A binder that meets a helix and a neighboring strand has two kinds of chemistry to satisfy. The strand offers backbone hydrogen bonds with strict geometry, while the helix presents side chains, here a mixture of charged arginines, nonpolar leucine and histidines that can either pack or hydrogen-bond. This was the problem posed by a site on a BolA family transcriptional regulator from Alphaproteobacteria.

The target sequence was: MLKAQRIEEALKKVFQESSIDIVNDSEAHRGHAGYTDGETHFKVSIKSSKFSGMSRLQKHRCVHEALGPKLLSEIHALELQLTED

The starting minibinder, 92 residues long, was: RTLVIEVQLNELVSYEDMDRVAEAARELARRRGANAGHMSSSFDPEEVEDGLRRGTMFFFAPFNGEAAEEAAADGDENVVVVTYSRAGLLAQ

Predicted complex (target, then binder):
């Protein structure tokens, strides 16, 4: 299973009825540190009412908890755009 | 029981700079008794210039066993805010 699909499945469990967009940006970083197999750099955008009242830190924490340590350890760079809906 | 290091990027950074930030954050976490952490970033589009970017990075690291005991005894301070520049991480 592609890592983007694993990320999406994990996020959908927490961000139900939310807009989730996942871009594998690894090829743009080919030849840079951390590039290993074309699945190391991801940009994730989430628009969700779940973020209502959350600080930027709380939003990032929520995403980290949703992905879990195993999946996070497989991502070299995770760029997030997290907005309340 | 997670240490959070919030890194405010005080200048435009490359991906190589972000790797240095991650290394520095991991070192800071280790001194606080936490490791095995993970980082994520966010950047506003208007803070991007010539492939460089400015924004915020967050590092989340669980406290180690003995350090978790000490951190719990020392209270609820689980968030450290620092700035990054070429001089390194600076406490705020």
């Amino acid at each position: 299973m592609l890592k983007a699909q694993r990320i999406e499945e994990a996020l959908k469990k927490v961000f139900q009825e939310s807009s989730i967009d996942i871009v594998n940006d690894s090829e743009a970083h080919r030849g840079h540190a951390g590039y290993t197999d074309g699945e190391t750099h991801f940009k994730v955008s989430i628009k969700s009412s779940k973020f209502s009242g959350m600080s930027r830190l709380q939003k990032h924490r929520c995403v980290h908890e949703a992905l879990g340590p195993k999946l996070l350890s497989e991502i070299h760079a995770l760029e997030l755009q997290l907005t309340e809906d | 029981r997670t240490l959070v290091i919030e890194v405010q990027l005080n200048e435009l950074v490359s991906y190589e700079d972000m790797d240095r930030v991650a290394e520095a954050a991991r070192e800071l976490a280790r001194r606080r008794g936490a490791n095995a952490g993970h980082m994520s970033s966010s950047f506003d589009p208007e803070e991007v210039e010539d492939g460089l970017r400015r924004g915020t990075m967050f590092f989340f690291a669980p406290f180690n066993g003995e350090a978790a005991e000490e951190a719990a005894a020392d209270g609820d301070e689980n968030v450290v805010v620092v700035t990054y520049s070429r001089a390194g991480l600076l406490a705020q």

All structures and binding outcomes here were predicted in silico, not measured. Each design was made from, and compared with, the parent sequence, meaning the best one found up to that point.

At the outset, the binder's second strand paired through Ser41 with the backbone of target Leu78 and Leu80. Its fourth strand laid Phe58 and Phe60 against the target helix bearing Arg56, Leu57, His60, Arg61 and His64.

The first design, F43N+F58D, was predicted to impair binding severely. Binder Phe43 had rested against target Glu79, and Phe58 against target Arg56, Leu57 and His60. With both rings exchanged for small polar groups, the binder could not be placed reliably. Lost packing was a likely cause, though the two substitutions could not be weighed separately.

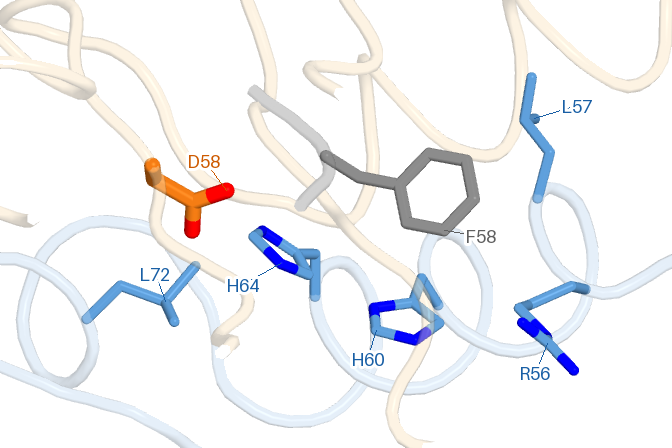
F58D is laid onto the earlier pose, with the old side chain in gray, the new one in orange, and target Arg56, Leu57, His60, His64 and Leu72 in blue. These views use one predicted model apiece and draw its polar contacts as dashes; the description keeps to bonds found in a majority of the models.

F58E alone was also expected to hurt greatly, and it gave no dependable model of the complex. A carboxylate might seem a natural partner for target Arg56, but the ring it replaced had also covered target Leu57 and His60. The position appeared to need a broad packing surface more than a complementary charge.

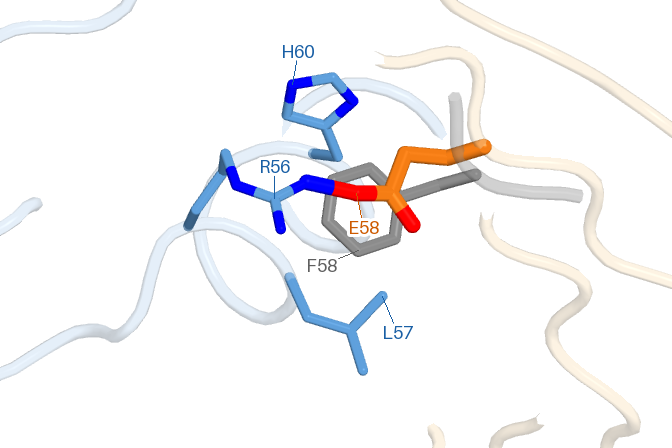
F58E is shown with target Arg56, Leu57 and His60.

Y15F+S40T left predicted binding essentially unchanged. In the binder's first helix, Phe15 still leaned on target His29 but lacked the tyrosine's hydrogen bond. In the second strand, Thr40 preserved the serine's hydrogen bonds to target His60 and His64 and its packing on His64, Leu78 and Leu80. These conservative substitutions kept most of the local chemistry and were not carried forward.

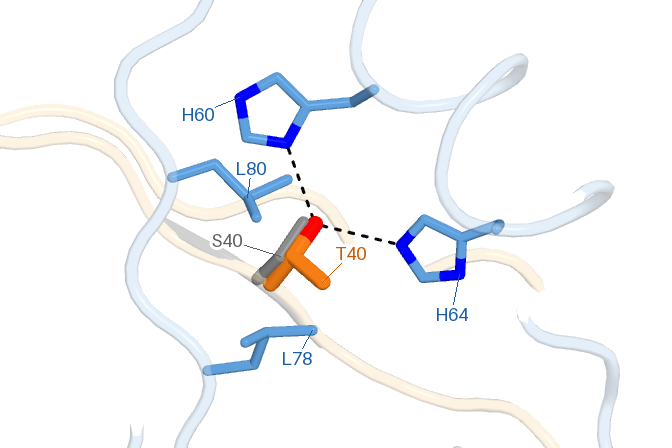
S40T is shown among target His60, His64, Leu78 and Leu80.

E16I, in the first helix, was predicted to impair binding sharply. Binder Glu16 had only grazed target His32, yet the isoleucine design had no trustworthy bound arrangement. So slight a contact did not explain the loss.

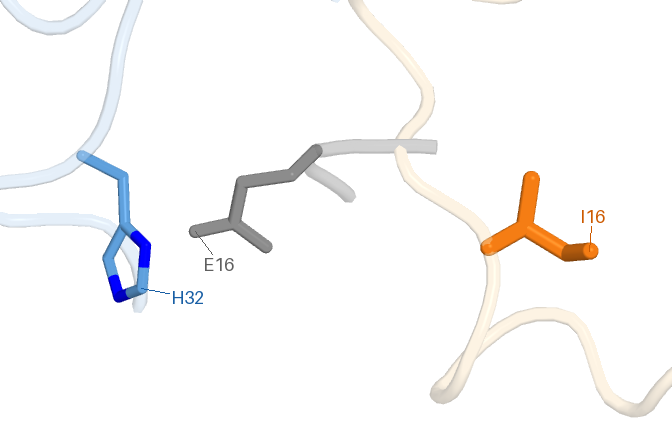
E16I is laid onto the earlier pose beside target His32.

With F60T, binding was expected to be badly hurt. Binder Phe60 had spanned target His60, Arg61 and His64, whereas the short threonine scarcely reached His64. The binder shifted, its His38 leaving target Leu72 and Ser73 and its Ser40 losing the hydrogen bond to target His60. The ring probably helped seat the sheet against the helix.

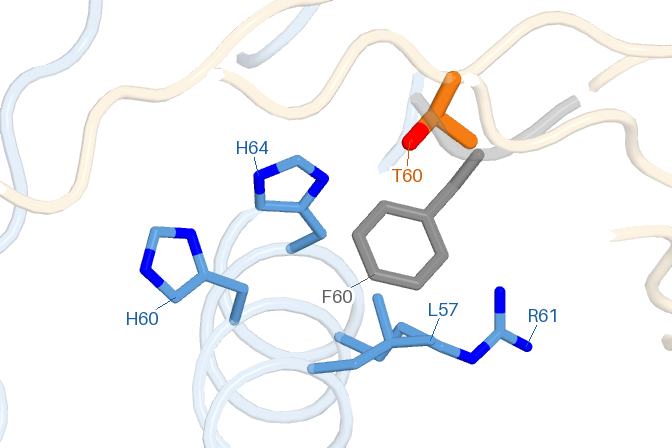
F60T is shown with target Leu57, His60, Arg61 and His64.

T2E+F58Y was predicted to improve binding. In the binder's first strand, Thr2 had made no lasting contact, while Glu2 formed a salt bridge with target Arg61. Tyr58 retained the packing on target Arg56, Leu57 and His60, adding a hydroxyl that plausibly suited this partly polar patch. Either substitution could have supplied the gain, and both entered the parent sequence.

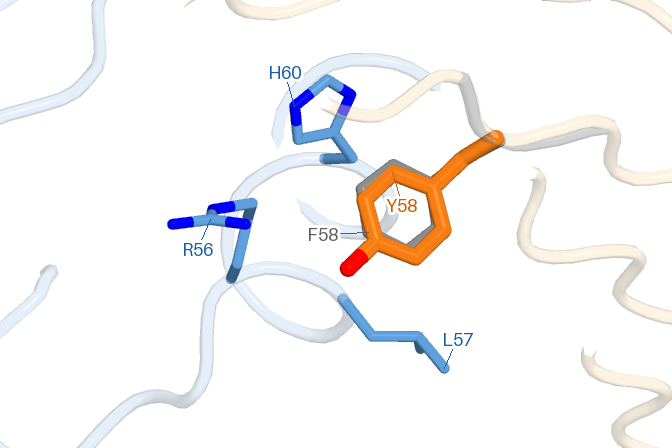
F58Y is shown against target Arg56, Leu57 and His60.

H38N+Y58R was expected to hurt severely. Binder His38, in a loop, had been lying against target Pro69 and Leu72, and Tyr58 against the helix, but the new design found no reliable placement. Arginine at 58 would have brought positive charge beside target Arg56 while removing the ring. That was a plausible liability, although the loop substitution may also have mattered.

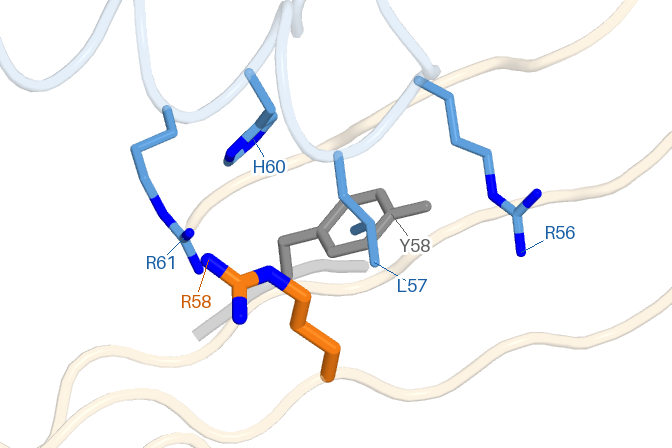
Y58R is shown with target Arg56, Leu57, His60 and Arg61.

The design Y15L+Y58F was predicted to impair binding. Binder Leu15 kept contact with target His29 and also reached His32, while Phe58 covered the same residues as the tyrosine had. The contacts thus offered no clear reason, and the cost could have come from losing the tyrosine at either position.

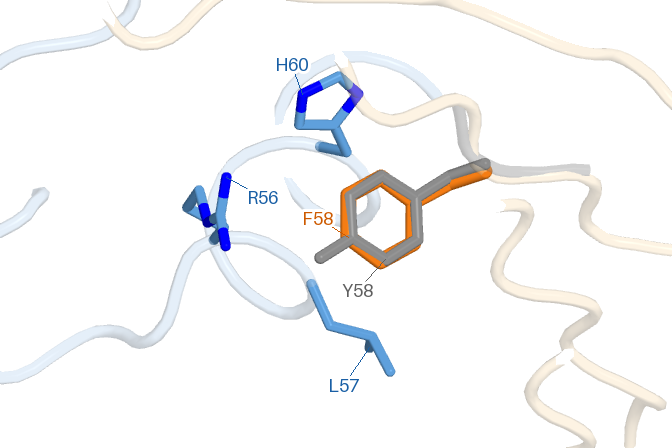
Y58F is shown beside target Arg56, Leu57 and His60.

T56W, in the fourth strand, was expected to help. Binder Thr56 had hydrogen-bonded to target Arg56, and Trp56 packed against that arginine instead. An indole's broad, electron-rich face suits a guanidinium group, which may explain the gain, but the whole binder also moved. Its Tyr15 and Ser42 gained hydrogen bonds to target His29 and His64, respectively, and its Ser40 traded a hydrogen bond with target His60 for packing on Leu72. Binder Asp19 let go of target His76, and binder His38 of target Leu72. Trp56 joined Glu2 and Tyr58 in the parent sequence.

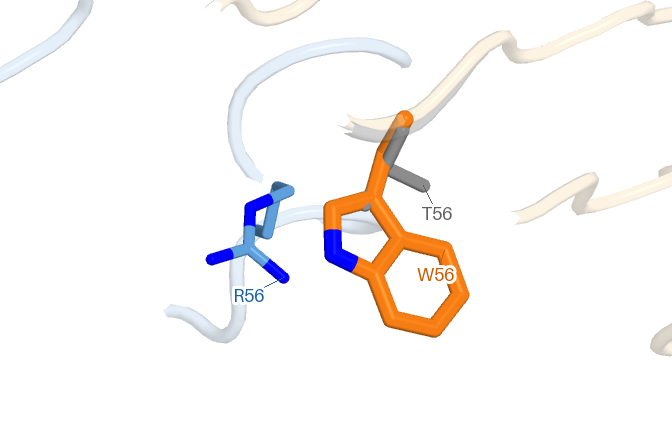
T56W is shown next to target Arg56.

D44N+F60W was predicted to impair binding greatly. In the second strand, binder Asp44 had made a salt bridge with target Arg56 and a hydrogen bond to target His60. Neutral Asn44 lost both, bonding instead to the backbone of target Leu80. Binder Trp60 kept the phenylalanine's partners and added target Leu57, but the bridge from binder Glu2 to target Arg61 disappeared. The wider packing apparently did not repay the lost charge pairing, though neither substitution was tested alone.

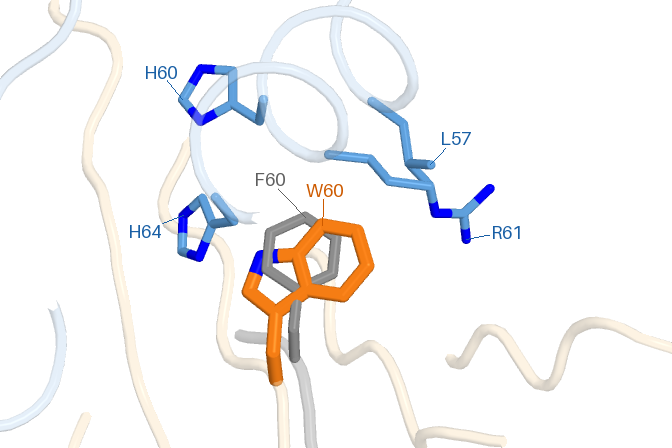
F60W is shown against target Leu57, His60, Arg61 and His64.

E46Q was expected to make little difference to binding. Binder Glu46, farther along the second strand, had formed a salt bridge with target Arg56, while Gln46 made no persistent contact. This bridge seemed dispensable, perhaps because binder Asp44 already paired with the same arginine. The parent sequence kept its glutamate.

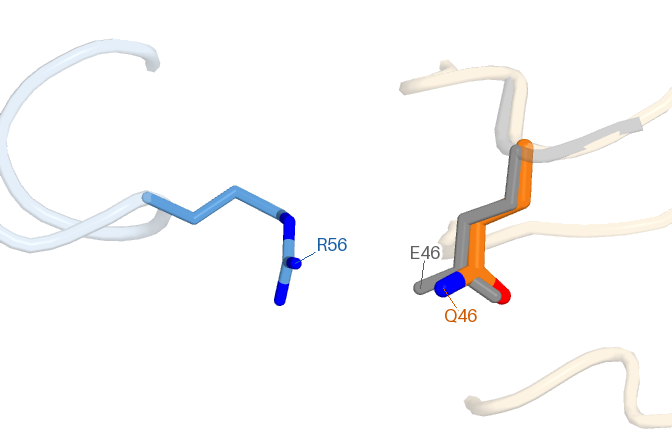
E46Q is shown with target Arg56.

For E6D+E46I, binding was predicted to be strongly impaired. In the first strand, binder Glu6 had brushed target Leu57, and the shorter Asp6 made no steady contact. Ile46 gave up the bridge to target Arg56, and binder Asp44 lost its hydrogen bond to target His60. Since glutamine had shed the same bridge harmlessly, the cause more likely lay with Asp6 or with a local disturbance from the branched, nonpolar isoleucine.

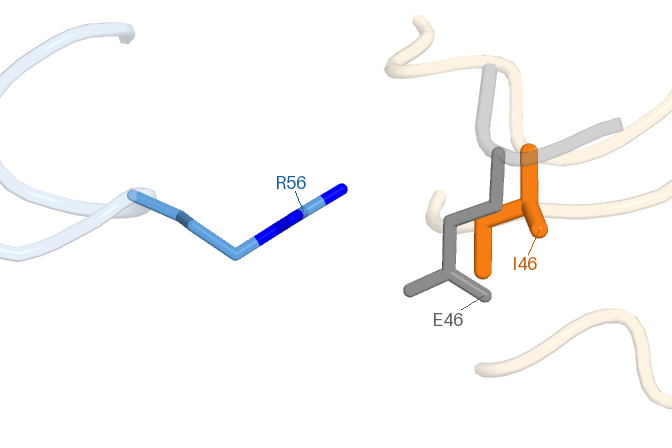
E46I is shown near target Arg56.

W56T+A68E was expected to hurt considerably. Binder Thr56 returned to hydrogen-bonding with target Arg56, and the binder shifted, losing the bonds from its Tyr15 to target His29 and from its Ser42 to target His64. Position 68, in the binder's second helix, had no stable contact as either residue. Removal of the indole was the likelier cause, given the result of T56W, although an indirect effect of Glu68 remained possible.

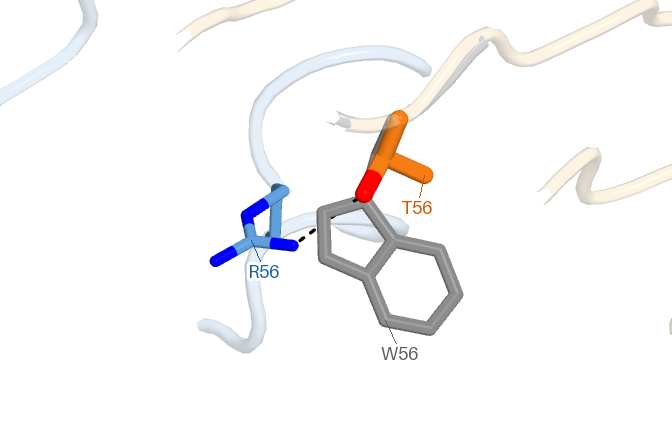
W56T is shown beside target Arg56.

E2S was predicted to impair binding. Binder Glu2 had paired with target Arg61, whereas the short, uncharged serine found no regular partner. Made alone, this substitution suggested that the salt bridge contributed in its own right, unlike the one from binder Glu46.

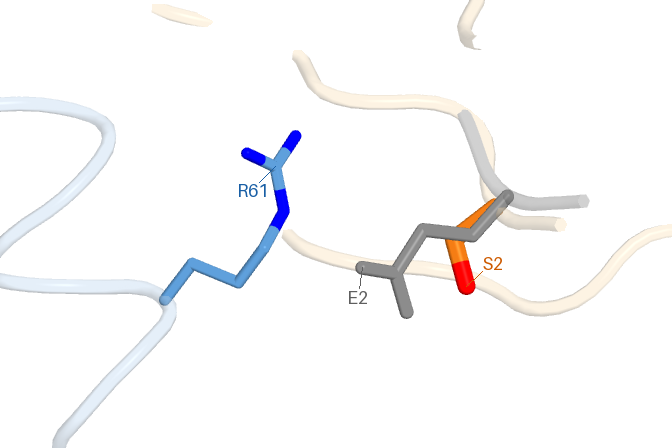
E2S is shown with target Arg61.

S40Y+P45K, both in the second strand, was expected to hurt. Binder Tyr40 gave up the serine's hydrogen bond to target His64 and spread over target Pro69, Leu72 and Ser73. Binder Pro45 had fitted against target Glu79 and Gln81, but Lys45 only skimmed Glu79 despite its opposite charge. Binder Tyr15 also lost its hydrogen bond to target His29. New contacts, including one from binder Asp19 to target His76, apparently did not compensate.

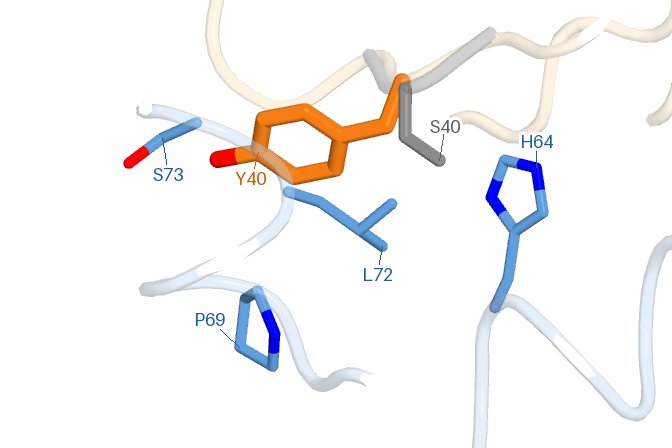
S40Y is shown among target His64, Pro69, Leu72 and Ser73.

A large impairment of binding was predicted for E6I+F60L. Binder Ile6 lost the glutamate's faint contact with target Leu57. Binder Leu60 packed on target Leu57 and His60 but no longer on Arg61 or His64, and the binder moved, breaking hydrogen bonds made by its Tyr15 and Asp44. Together with F60T, this suggested that position 60 needed the reach of a flat ring, although Ile6 may have shared responsibility.

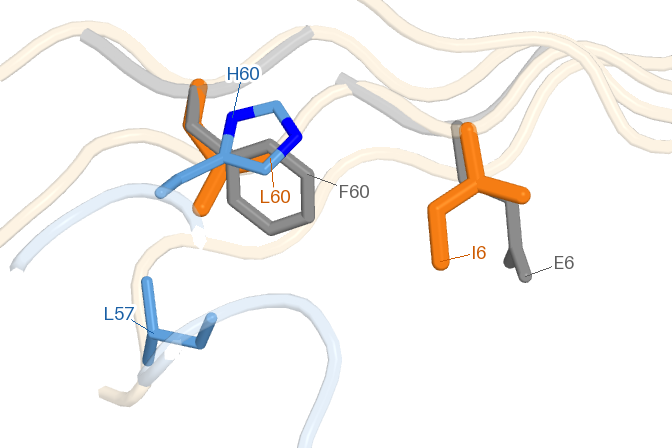
E6I+F60L is shown with target Leu57 and His60, the old binder laid onto the new pose.

F43Y+E46D was expected to hurt severely. In the parent sequence, binder Phe43 made the backbone hydrogen bonds to target Leu78 and Leu80. Tyr43 still lay against target Glu79, but the strand pairing was gone and the binder had slid, taking its Ser42 away from target His64. The shorter Asp46 lost the bridge to target Arg56. Because that bridge had seemed expendable, disrupted pairing was the more persuasive explanation, whichever substitution provoked it.

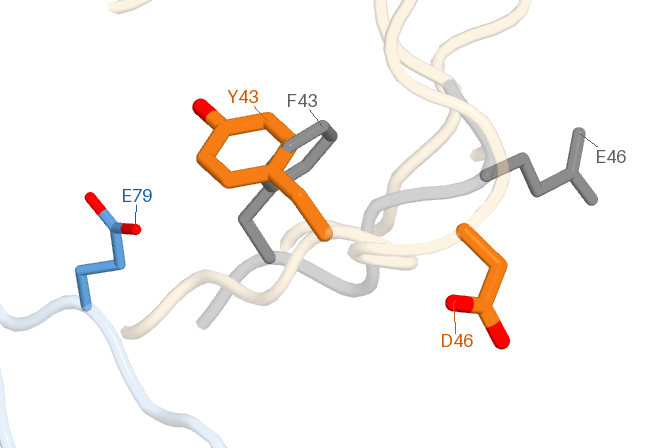
F43Y+E46D is shown with target Glu79, the old binder laid onto the new pose.

S41P+N78D was predicted to impair binding greatly. Binder Ser41 had only light contact with target His64 and Leu78, whereas Pro41 packed on target Ala77 and made a backbone bond to Leu78. Its neighbor Ser40 turned from target His64 to the backbone of target Leu72 and Ile75. In a binder loop, Asp78 lost the backbone hydrogen bond that Asn78 had made to target Arg61. Proline, rigid and lacking an amide hydrogen, may have distorted the strand, but its effect was not isolated.

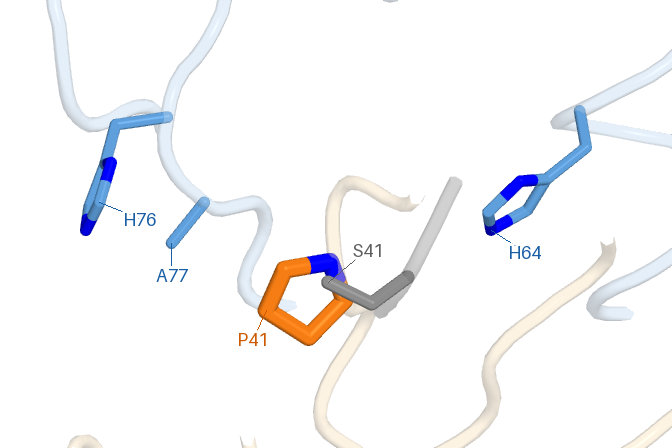
S41P is shown with target His64, His76 and Ala77.

Y58F by itself was expected to hurt a great deal. Both rings packed on target Arg56, Leu57 and His60, yet without the hydroxyl the binder shifted, its Ser42 leaving target His64 and its Ser40 leaving target Leu72. The hydroxyl seemed to favor the parent's seating, although no hydrogen bond of its own explained how. The penalty exceeded that of Y15L+Y58F, which had been made before Trp56 was present.

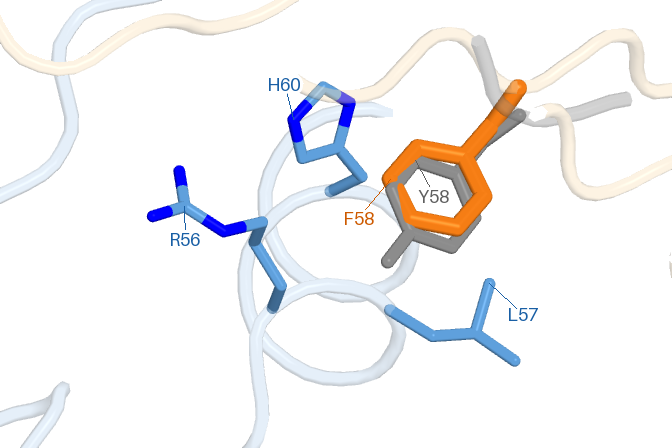
Y58F is shown against target Arg56, Leu57 and His60.

The best design overall carried T2E+T56W+F58Y. It was predicted to improve binding greatly over the start, and its interface was modelled with confidence.

Its sequence was: RELVIEVQLNELVSYEDMDRVAEAARELARRRGANAGHMSSSFDPEEVEDGLRRGWMYFFAPFNGEAAEEAAADGDENVVVVTYSRAGLLAQ

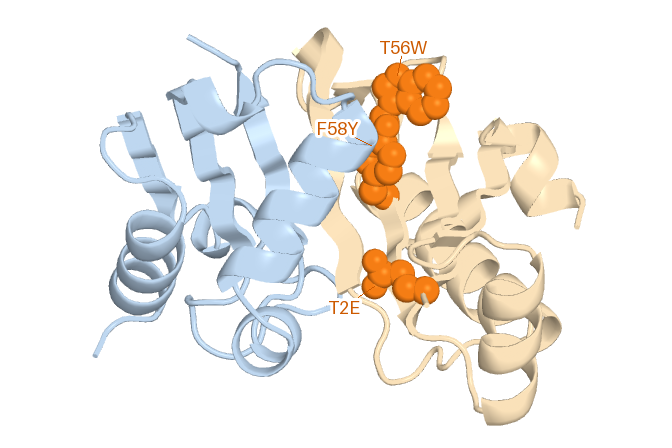
The whole final complex is shown with the target in pale blue, the binder in pale orange, and the side chains of T2E+T56W+F58Y as orange spheres.

Against this target's helix, the predictions favored a row of aromatic side chains on the binder's fourth strand: Trp56 on target Arg56, Tyr58 across target Arg56, Leu57 and His60, and Phe60 across target His60, Arg61 and His64. They favored acids around that row, with binder Glu2 meeting target Arg61 and, on less direct evidence, binder Asp44 meeting target Arg56. Binder position 46 did about equally well with glutamate or glutamine.

Along the target's strand, the favored arrangement paired the backbone of binder Phe43 with target Leu78 and Leu80. Small hydroxyl side chains at binder positions 40 and 42 bonded to the nearby histidines, binder Pro45 rested on target Glu79 and Gln81, and binder Tyr15 reached the loop at target His29. The predictions disfavored charge at binder position 58 or loss of its hydroxyl, a small side chain at 60 and isoleucine at 16. Less certainly, because they came with other substitutions, they also disfavored changes to Glu6, leucine or tryptophan at 60, bulk at 40 and proline at 41.